A nanobody against a bacterial DUF3244 protein

A tryptophan lies among the strands of the binding site on this bacterial DUF3244 domain-containing protein, with tyrosines, small polar residues and a few loops making up much of the rest. The binder is a 116-residue nanobody.

Target sequence: MKKVKMYISFLLFLLFASSQVKAECSSKAKDIPVYKVKKHLGTRTTEPSVTASLEQNQLTVNVGCYMGIVKVYVYGANGSLMASSSGAIEGNGLCTLDLAAFENGSYNVTVELGDMIYWGMFDI

Starting nanobody: EVQLVESGGGLVQAGGSLGLSCSASGLTFVSPFMGWYRQAPGKQREFVARILNGRYIDYADTVKGRFTISRDNAKNTVYLQMNSLKPEDTAVYYCSSQVSPDEEYWGQGTLVTVSS

Predicted structure:
């Protein structure tokens, strides 16, 4: 019983630690501010949570309070589409992109939750 | 210094077509979010069209089906093709570029006059 619980906690710690231990060991995730594309005249509704971060050239998009498909697009400084990913979210979830091959420079990310669009800028 | 310069305005008869362009300079990257607004004399500025990265395009209901927004990233330029023009489309058309909620740039505008 104790051994099984310890292994489960250790396994969950290892999975969680891949992002947290790196942050504690001097590798820090960079938060990427993302902004919803405002409707003309602005609409006040209950909204999903969307956040983005970059750590060791891995882009992570966190989505909460949403049921559906999330699509993520990364564009380079010249406006070219450089990477994309999609996934189904059932309440809360993650979508990741590996940007390890990307050159240093300015990029932007677009996150689509159906007709809700979020966007932000970041550097590598 | 970021600058937006509109061009292509002029006089056109109702039912005609006109193409506007807007070139952005002073940015080290292609602006992700560009759009067009218009203002008729004595009226408030109104939304016409916007484009984000070439995937998200949005139009005002009054122009949908008649106007087309597009962009050329190599030139950092956004276009507005206006077809089936009506006298009520007469306005000064302004280009906008938004790089964040608090960082938005505007051009000086180009006049479009549609005669009946």
């Amino acid at each position: 019983m104790k051994k099984v619980k310890m292994y489960i906690s250790f396994l969950l710690f290892l999975l969680f630690a891949s992002s947290q231990v790196k942050a504690e060991c001097s590798s820090k995730a960079k938060d990427i501010p993302v902004y919803k594309v405002k409707k003309h005249l602005g609409t006040r509704t209950t909204e999903p949570s969307v956040t983005a971060s970059l750590e060791q050239n891995q882009l992570t998009v966190n989505v909460g309070c949403y049921m559906g498909i999330v699509k993520v697009y990364v564009y380079g400084a010249n406006g070219s589409l450089m990477a994309s990913s999609s996934g189904a979210i059932e309440g809360n979830g993650l979508c990741t992109l590996d940007l390890a091959a990307f050159e240093n420079g300015s990029y932007n990310v677009t996150v689509e939750l159906g007709d809700m669009i979020y966007w932000g800028m970041f550097d590598i | 210094e970021v600058q937006l310069v509109e061009s292509g305005g002029g006089l056109v008869q109702a039912g005609g077509s006109l193409g506007l362009s807007c070139s952005a300079s002073g940015l080290t990257f292609v602006s992700p979010f560009m759009g067009w607004y218009r203002q008729a004399p004595g009226k408030q500025r109104e939304f016409v069209a916007r484009i984000l990265n070439g995937r998200y395009i949005d139009y005002a209901d009054t122009v949908k089906g008649r106007f087309t927004i597009s962009r050329d990233n190599a030139k950092n330029t956004v276009y507005l093709q206006m077809n089936s023009l009506k006298p009520e489309d007469t306005a000064v058309y302004y280009c906008s570029s938004q790089v964040s909620p608090d960082e938005e740039y505007w051009g000086q505008g180009t006049l479009v006059t549609v005669s009946s």

Numbering runs sequentially along each chain, not by an antibody scheme. The structures are predictions, and every effect comes from comparing computed interfaces, not from measurement. At the outset, the nanobody's P32, F33, L52 and Q98 surround the target's W119. Each step mutates the current lead, the best design so far, and mutated positions always belong to the nanobody.

Step 1 changes N to G at position 53 in CDR2, where the asparagine rests on the target's Y75 and hydrogen-bonds to its N108. The modelled interface deteriorates sharply, and no reliable pose emerges. Glycine removes the amide and loosens the backbone, and either could unsettle the loop.

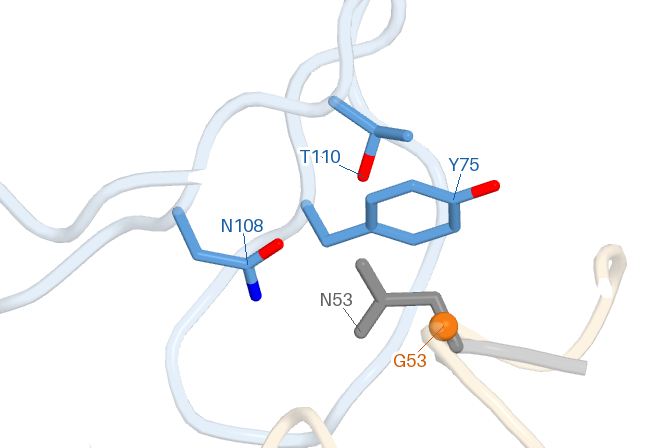
N to G at position 53 near target Y75, N108 and T110, with the old side chain gray, the new residue orange and the target blue. These views use one predicted model apiece and draw its polar contacts as dashes; a bond that most other predictions lack is treated as absent in the text.

Step 2 changes R to F at position 50 in CDR2, whose arginine hydrogen-bonds to the backbone of target K38. The modelled interface improves, making this the current lead. The binder shifts and the ring settles against target V37, a nonpolar pairing that plausibly outweighs the lost bond.

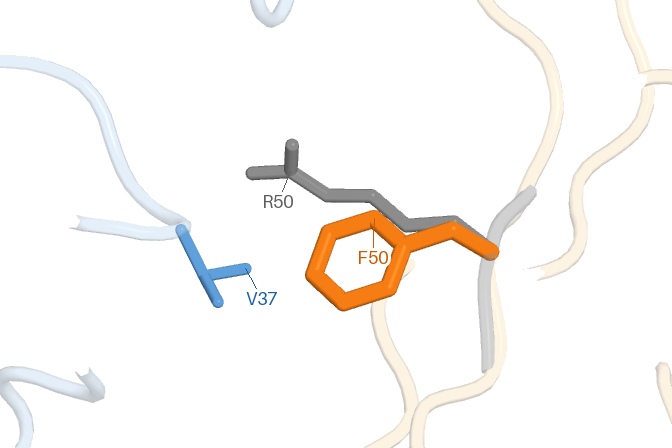
R to F at position 50, with target V37.

Step 3 combines R to L at position 55 with Y to V at position 56. R55 lies against target Y73, hydrogen-bonds to it and forms a salt bridge with E112, though near the like-charged K71. Y56 covers target V37 and I117. Together the mutations make the modelled interface deteriorate. L55 meets E112 and I117, V56 has no stable partner, and Q98 leaves target W119. Lost charge pairing and lost aromatic surface may both contribute.

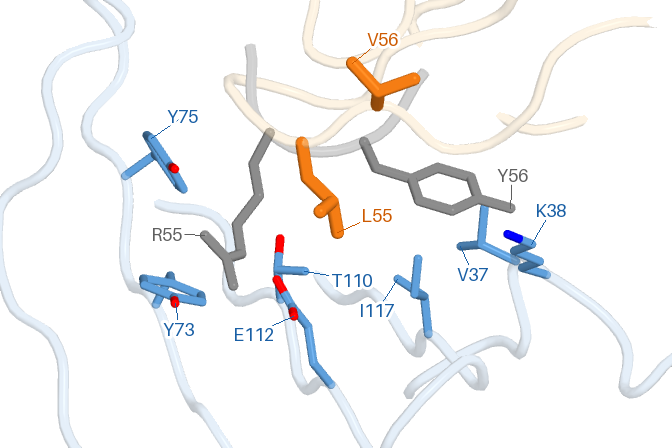
R to L at position 55 and Y to V at position 56, with target V37, Y73, E112 and I117.

Step 4 changes N to M at position 53, which in the current lead touches target Y75 and hydrogen-bonds to N108 and T110. The modelled interface deteriorates. Methionine still reaches Y75 and N108 but makes no hydrogen bond, and the binder's F29 slips off target A77 and S106. Bulk alone seems a poor substitute for the amide.

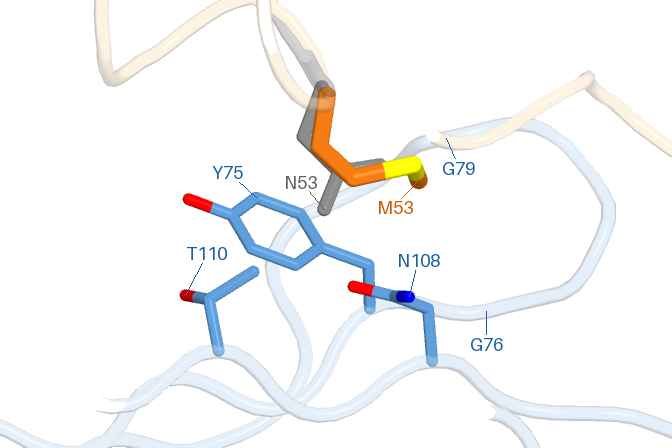
N to M at position 53, with target Y75, N108 and T110.

Step 5 changes L to N at position 52, a CDR2 leucine lying against target W119. The result is a severe deterioration of the modelled interface, with no dependable pose. A polar amide is probably ill suited to covering the indole ring.

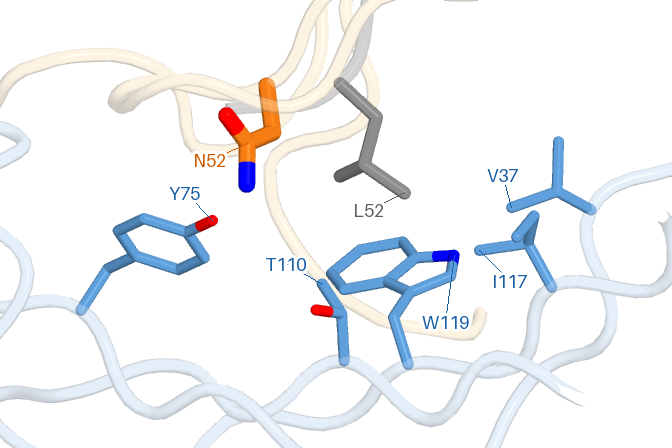
L to N at position 52, with target T110, I117 and W119.

Step 6 takes the same W119-facing leucine from L to Y at position 52. The modelled interface deteriorates steeply. Tyrosine hydrogen-bonds to target N108 and T110 and touches I117 and W119, but the binder moves and its P32 loses target N108 and M121. The ring may be too large to fit without displacing its neighbours.

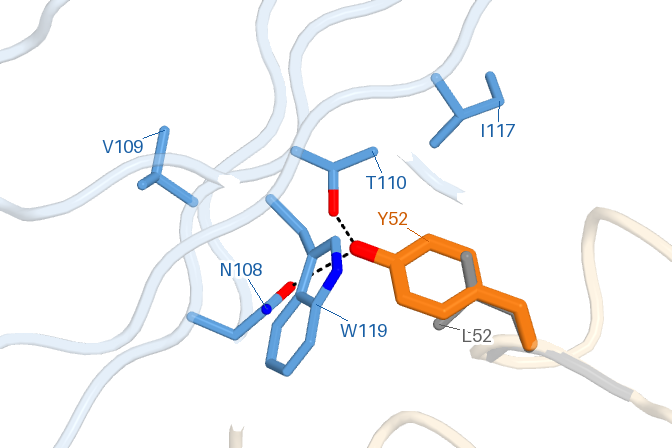
L to Y at position 52, with target N108, T110, I117 and W119.

Step 7 makes three mutations: V to I at position 30, N to V at position 53 and S to Y at position 96. V30 in CDR1 touches target N78 and forms a backbone hydrogen bond with A77, N53 holds target Y75, N108 and T110, and S96 in CDR3 has no regular partner. The modelled interface deteriorates so far that no pose can be trusted. Losing the amide at 53 is a plausible cause, but this step cannot separate the three.

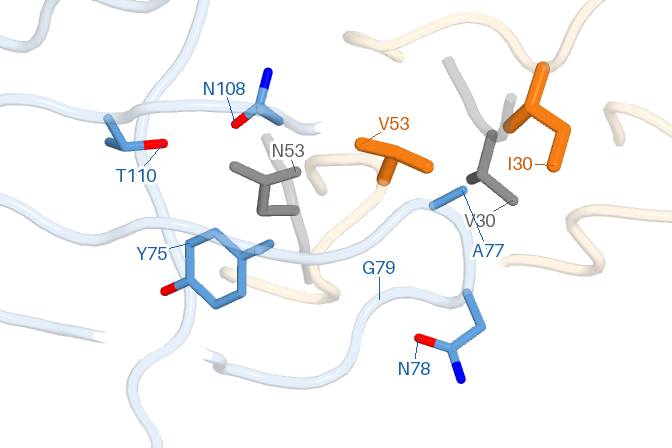
V to I at position 30 and N to V at position 53, with target Y75, A77, N78 and N108.

Step 8 brings F to L at position 33, S to N at position 96 and P to V at position 101. F33 contacts target V37 and W119, S96 is free, and P101 contacts target F10 and Y35. The modelled interface holds about level, so the current lead stays. L33 keeps W119, V101 keeps Y35, N96 remains unengaged, and the binder's D58 gains target K39. Small losses and gains may cancel.

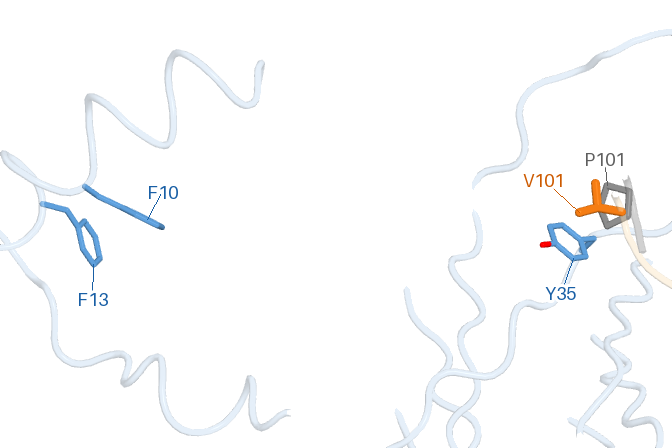
P to V at position 101, with target F10, F13 and Y35.

Step 9 changes Q to D at position 98, a CDR3 residue against target W119. Little changes in the modelled interface, and the mutation is not kept. Aspartate still touches W119 and the binder's D58 again reaches target K39, suggesting that position 98 does not depend on glutamine's particular chemistry.

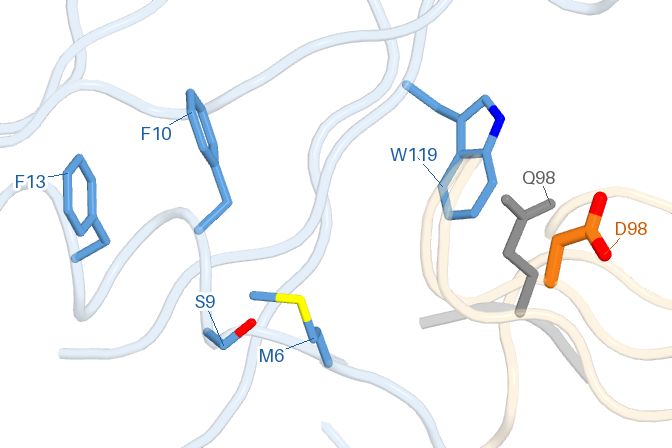
Q to D at position 98, with target F10, F13 and W119.

Step 10 pairs F to V at position 50, which sits on target V37, with S to R at the unengaged position 96. A large deterioration of the modelled interface follows. V50 loses steady contact and R96 only grazes target K38 and L41, although the binder's D58 gains a salt bridge to K39. Valine may be too short, or arginine unwelcome beside lysine.

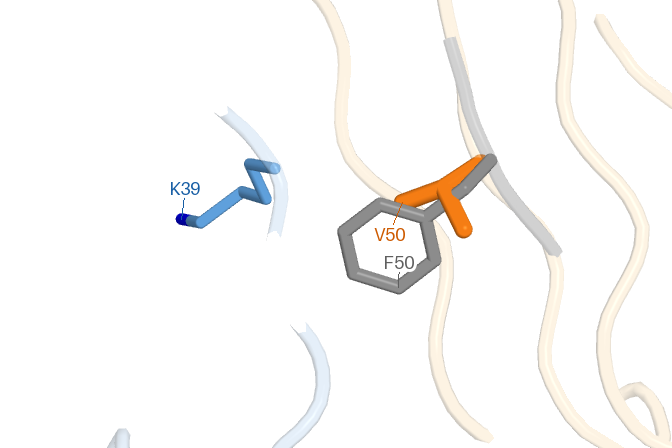
F to V at position 50, with target K39.

Step 11 changes F to M at position 29 and S to R at position 100. F29 lies on target A77, S106 and M121, while S100 brushes W119. The modelled interface improves, and both mutations enter the current lead. M29 keeps A77 and S106, R100 takes up M121, and the binder's P101 gains W119 and G120. Wider CDR3 coverage may compensate for the loss of the P32–M121 and F33–V37 contacts and the R55–E112 salt bridge.

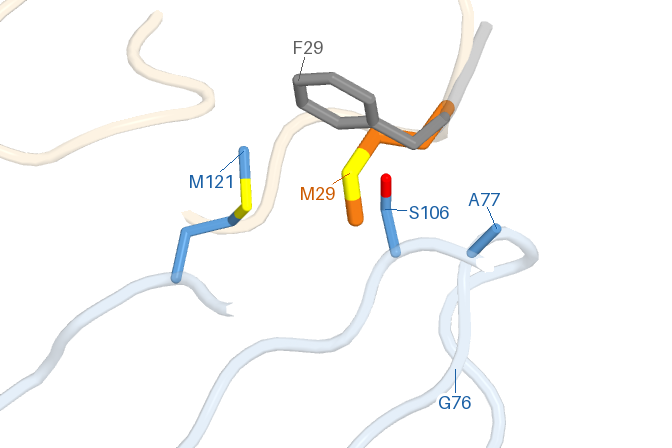
F to M at position 29, with target A77, S106 and M121.

Step 12 combines F to R at position 50, Q to Y at position 98 and V to I at position 99. The outgoing residues touch target V37, W119 and M121, respectively. The modelled interface improves, and all three are carried forward. Y98 lies on W119, while R50 skims V37 and I99 skims W119 and M121. The binder's M29, V30 and F33 gain target M121, G79 and V37, respectively, as P101 loses W119 and G120. Aromatic contact with tryptophan could help, but no mutation is isolated, and arginine's return does not overturn step 2.

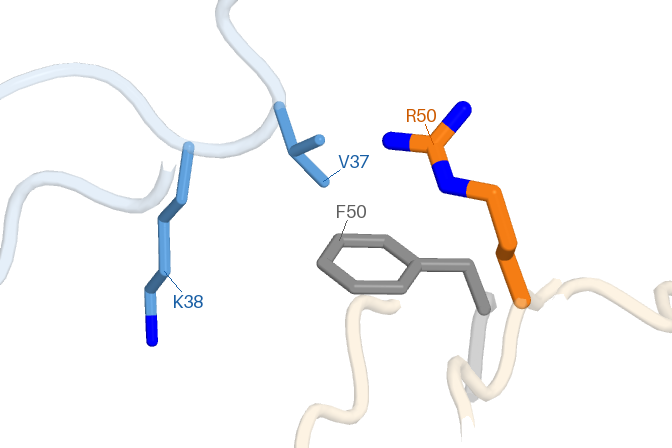
F to R at position 50, with target V37 and K38.

Step 13 changes R to M at position 55 and I to F at position 99. R55 engages target Y73 and is again salt-bridged to E112, while I99 lightly meets W119 and M121. The modelled interface deteriorates greatly. M55 finds no lasting contact, F99 stays marginal, and the binder's L52 comes off W119. As in step 3, removing arginine's polar interactions is a likely but unisolated cause.

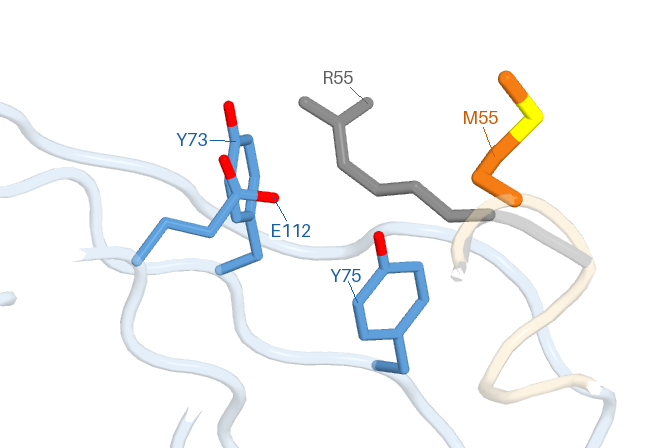
R to M at position 55, with target Y73, Y75 and E112.

Step 14 changes G to N at position 54, a CDR2 residue without consistent target contact. With this mutation the modelled interface improves, giving a new current lead. The pose shifts, but asparagine has no steady partner either, so its contacts do not explain the gain. An effect on loop shape is possible.

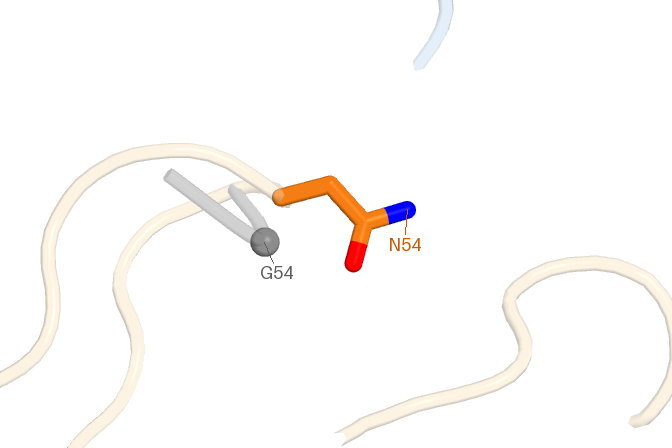
G to N at position 54, with no target residue close enough to draw.

Step 15 introduces L to H at position 52, Y to H at position 56 and Y to N at position 59. L52 contacts target T110 and W119. Y56 now lies over target T110, E112 and I117, hydrogen-bonding to the first two, and Y59 grazes H40. The modelled interface deteriorates heavily. H52 bonds to T110 but leaves W119, H56 keeps E112 and I117 but not T110, and N59 loses touch. The result fits a need for leucine at 52, though the other mutations may share responsibility.

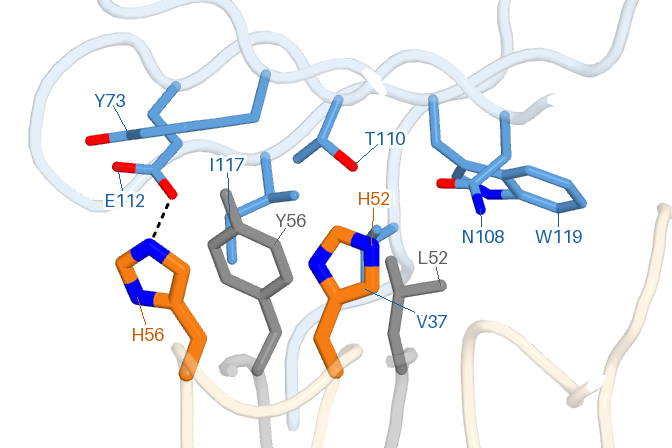
L to H at position 52 and Y to H at position 56, with target T110, E112, I117 and W119.

Step 16 makes N to V at position 53 on its own, replacing the residue that meets target Y75 and bonds to N108. Here the modelled interface deteriorates sharply. Valine retains only Y75, and the binder's V30 and L52 lose target G79 and T110. Every replacement tried here lacks the amide, which points to its hydrogen bonding as an anchor.

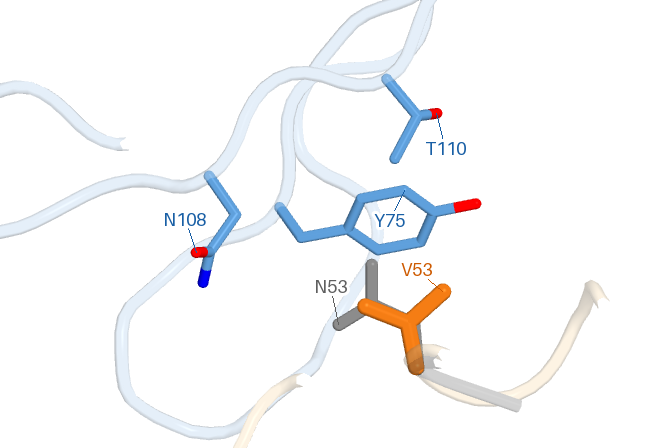
N to V at position 53, with target Y75, N108 and T110.

Step 17 changes V to P at position 30, which bonds backbone to backbone with target A77 and touches N78 and G79. The deterioration in the modelled interface is large. Proline only rests against A77, and new contacts from the binder's N73 to target N78 do not compensate. Proline has no backbone NH and restricts the loop, which probably costs the hydrogen bond.

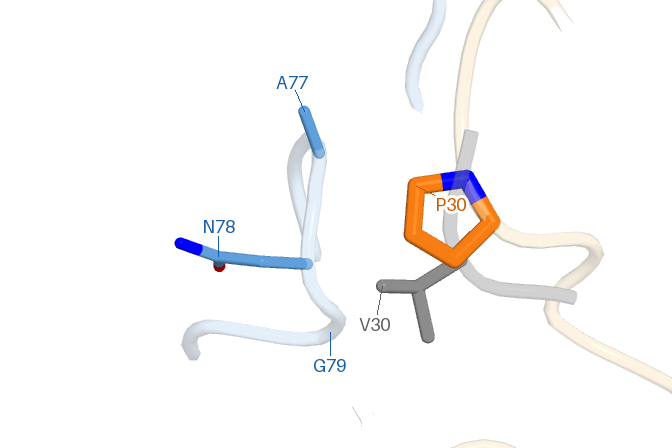
V to P at position 30, with target A77, N78 and G79.

Step 18 changes F to M at position 33, between target V37 and W119. The modelled interface deteriorates. Methionine keeps both partners, but the binder shifts, its Y56 losing target T110 and its V30 losing G79. A flexible chain may brace the site less well than a ring, although leucine was tolerated alongside other mutations in step 8.

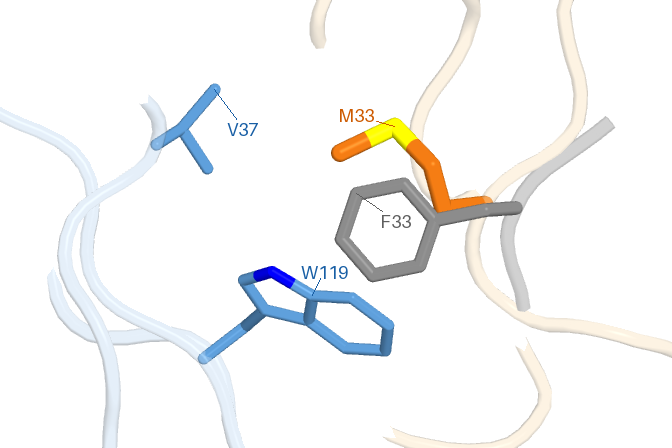
F to M at position 33, with target V37 and W119.

Step 19 combines N to G at position 53, D to S at position 58 and R to S at position 100. N53 engages target Y75 and N108, D58 touches target K39 and H40 and bonds to the H40 backbone, and R100 lies on target M121. The modelled interface deteriorates drastically, leaving no credible pose. Glycine at 53 did this alone in step 1, so little can be inferred about the other two.

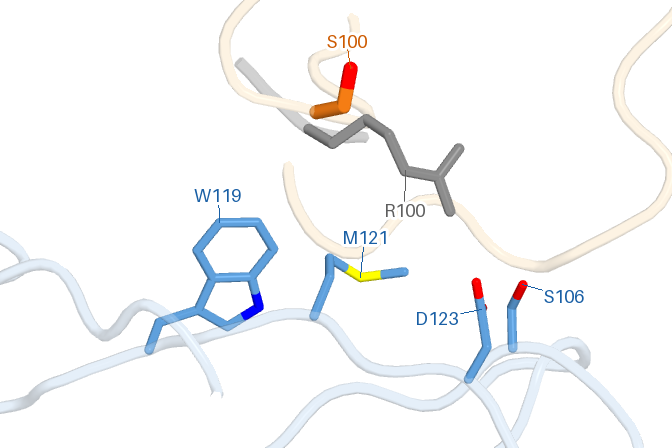
R to S at position 100, with target S106, W119, M121 and D123.

The best design is the lead from step 14. It differs from the start by M29, N54, Y98, I99 and R100, and its confidently modelled interface is far better than the original.

Final nanobody: EVQLVESGGGLVQAGGSLGLSCSASGLTMVSPFMGWYRQAPGKQREFVARILNNRYIDYADTVKGRFTISRDNAKNTVYLQMNSLKPEDTAVYYCSSYIRPDEEYWGQGTLVTVSS

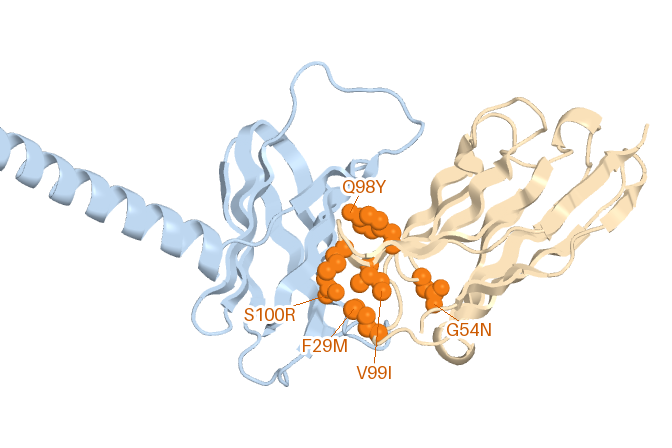
The final complex, with the target pale blue, the binder pale orange and side chains that differ from the start as orange spheres.

The predictions favor a binder that surrounds the target's W119 with nonpolar and aromatic side chains: P32, F33, Y98 and especially L52, where both a polar amide and a larger ring fare much worse. Beside this patch they favor asparagine at 53, bonded to target N108, and a backbone at 30 able to bond with target A77. Evidence from combined mutations also supports R55 against target Y73 and E112, Y56 over T110, E112 and I117, and the pairing of M29 and R100 around M121. Asparagine at 54 helps without a steady contact, while position 50 can work with phenylalanine or arginine, depending on context.

The changes to avoid, by these predictions, are glycine or nonpolar residues at 53, proline at 30, methionine at 33 and loss of the leucine at 52. Extra contacts at one position count for little when they come with neighbouring residues drawn away from the target.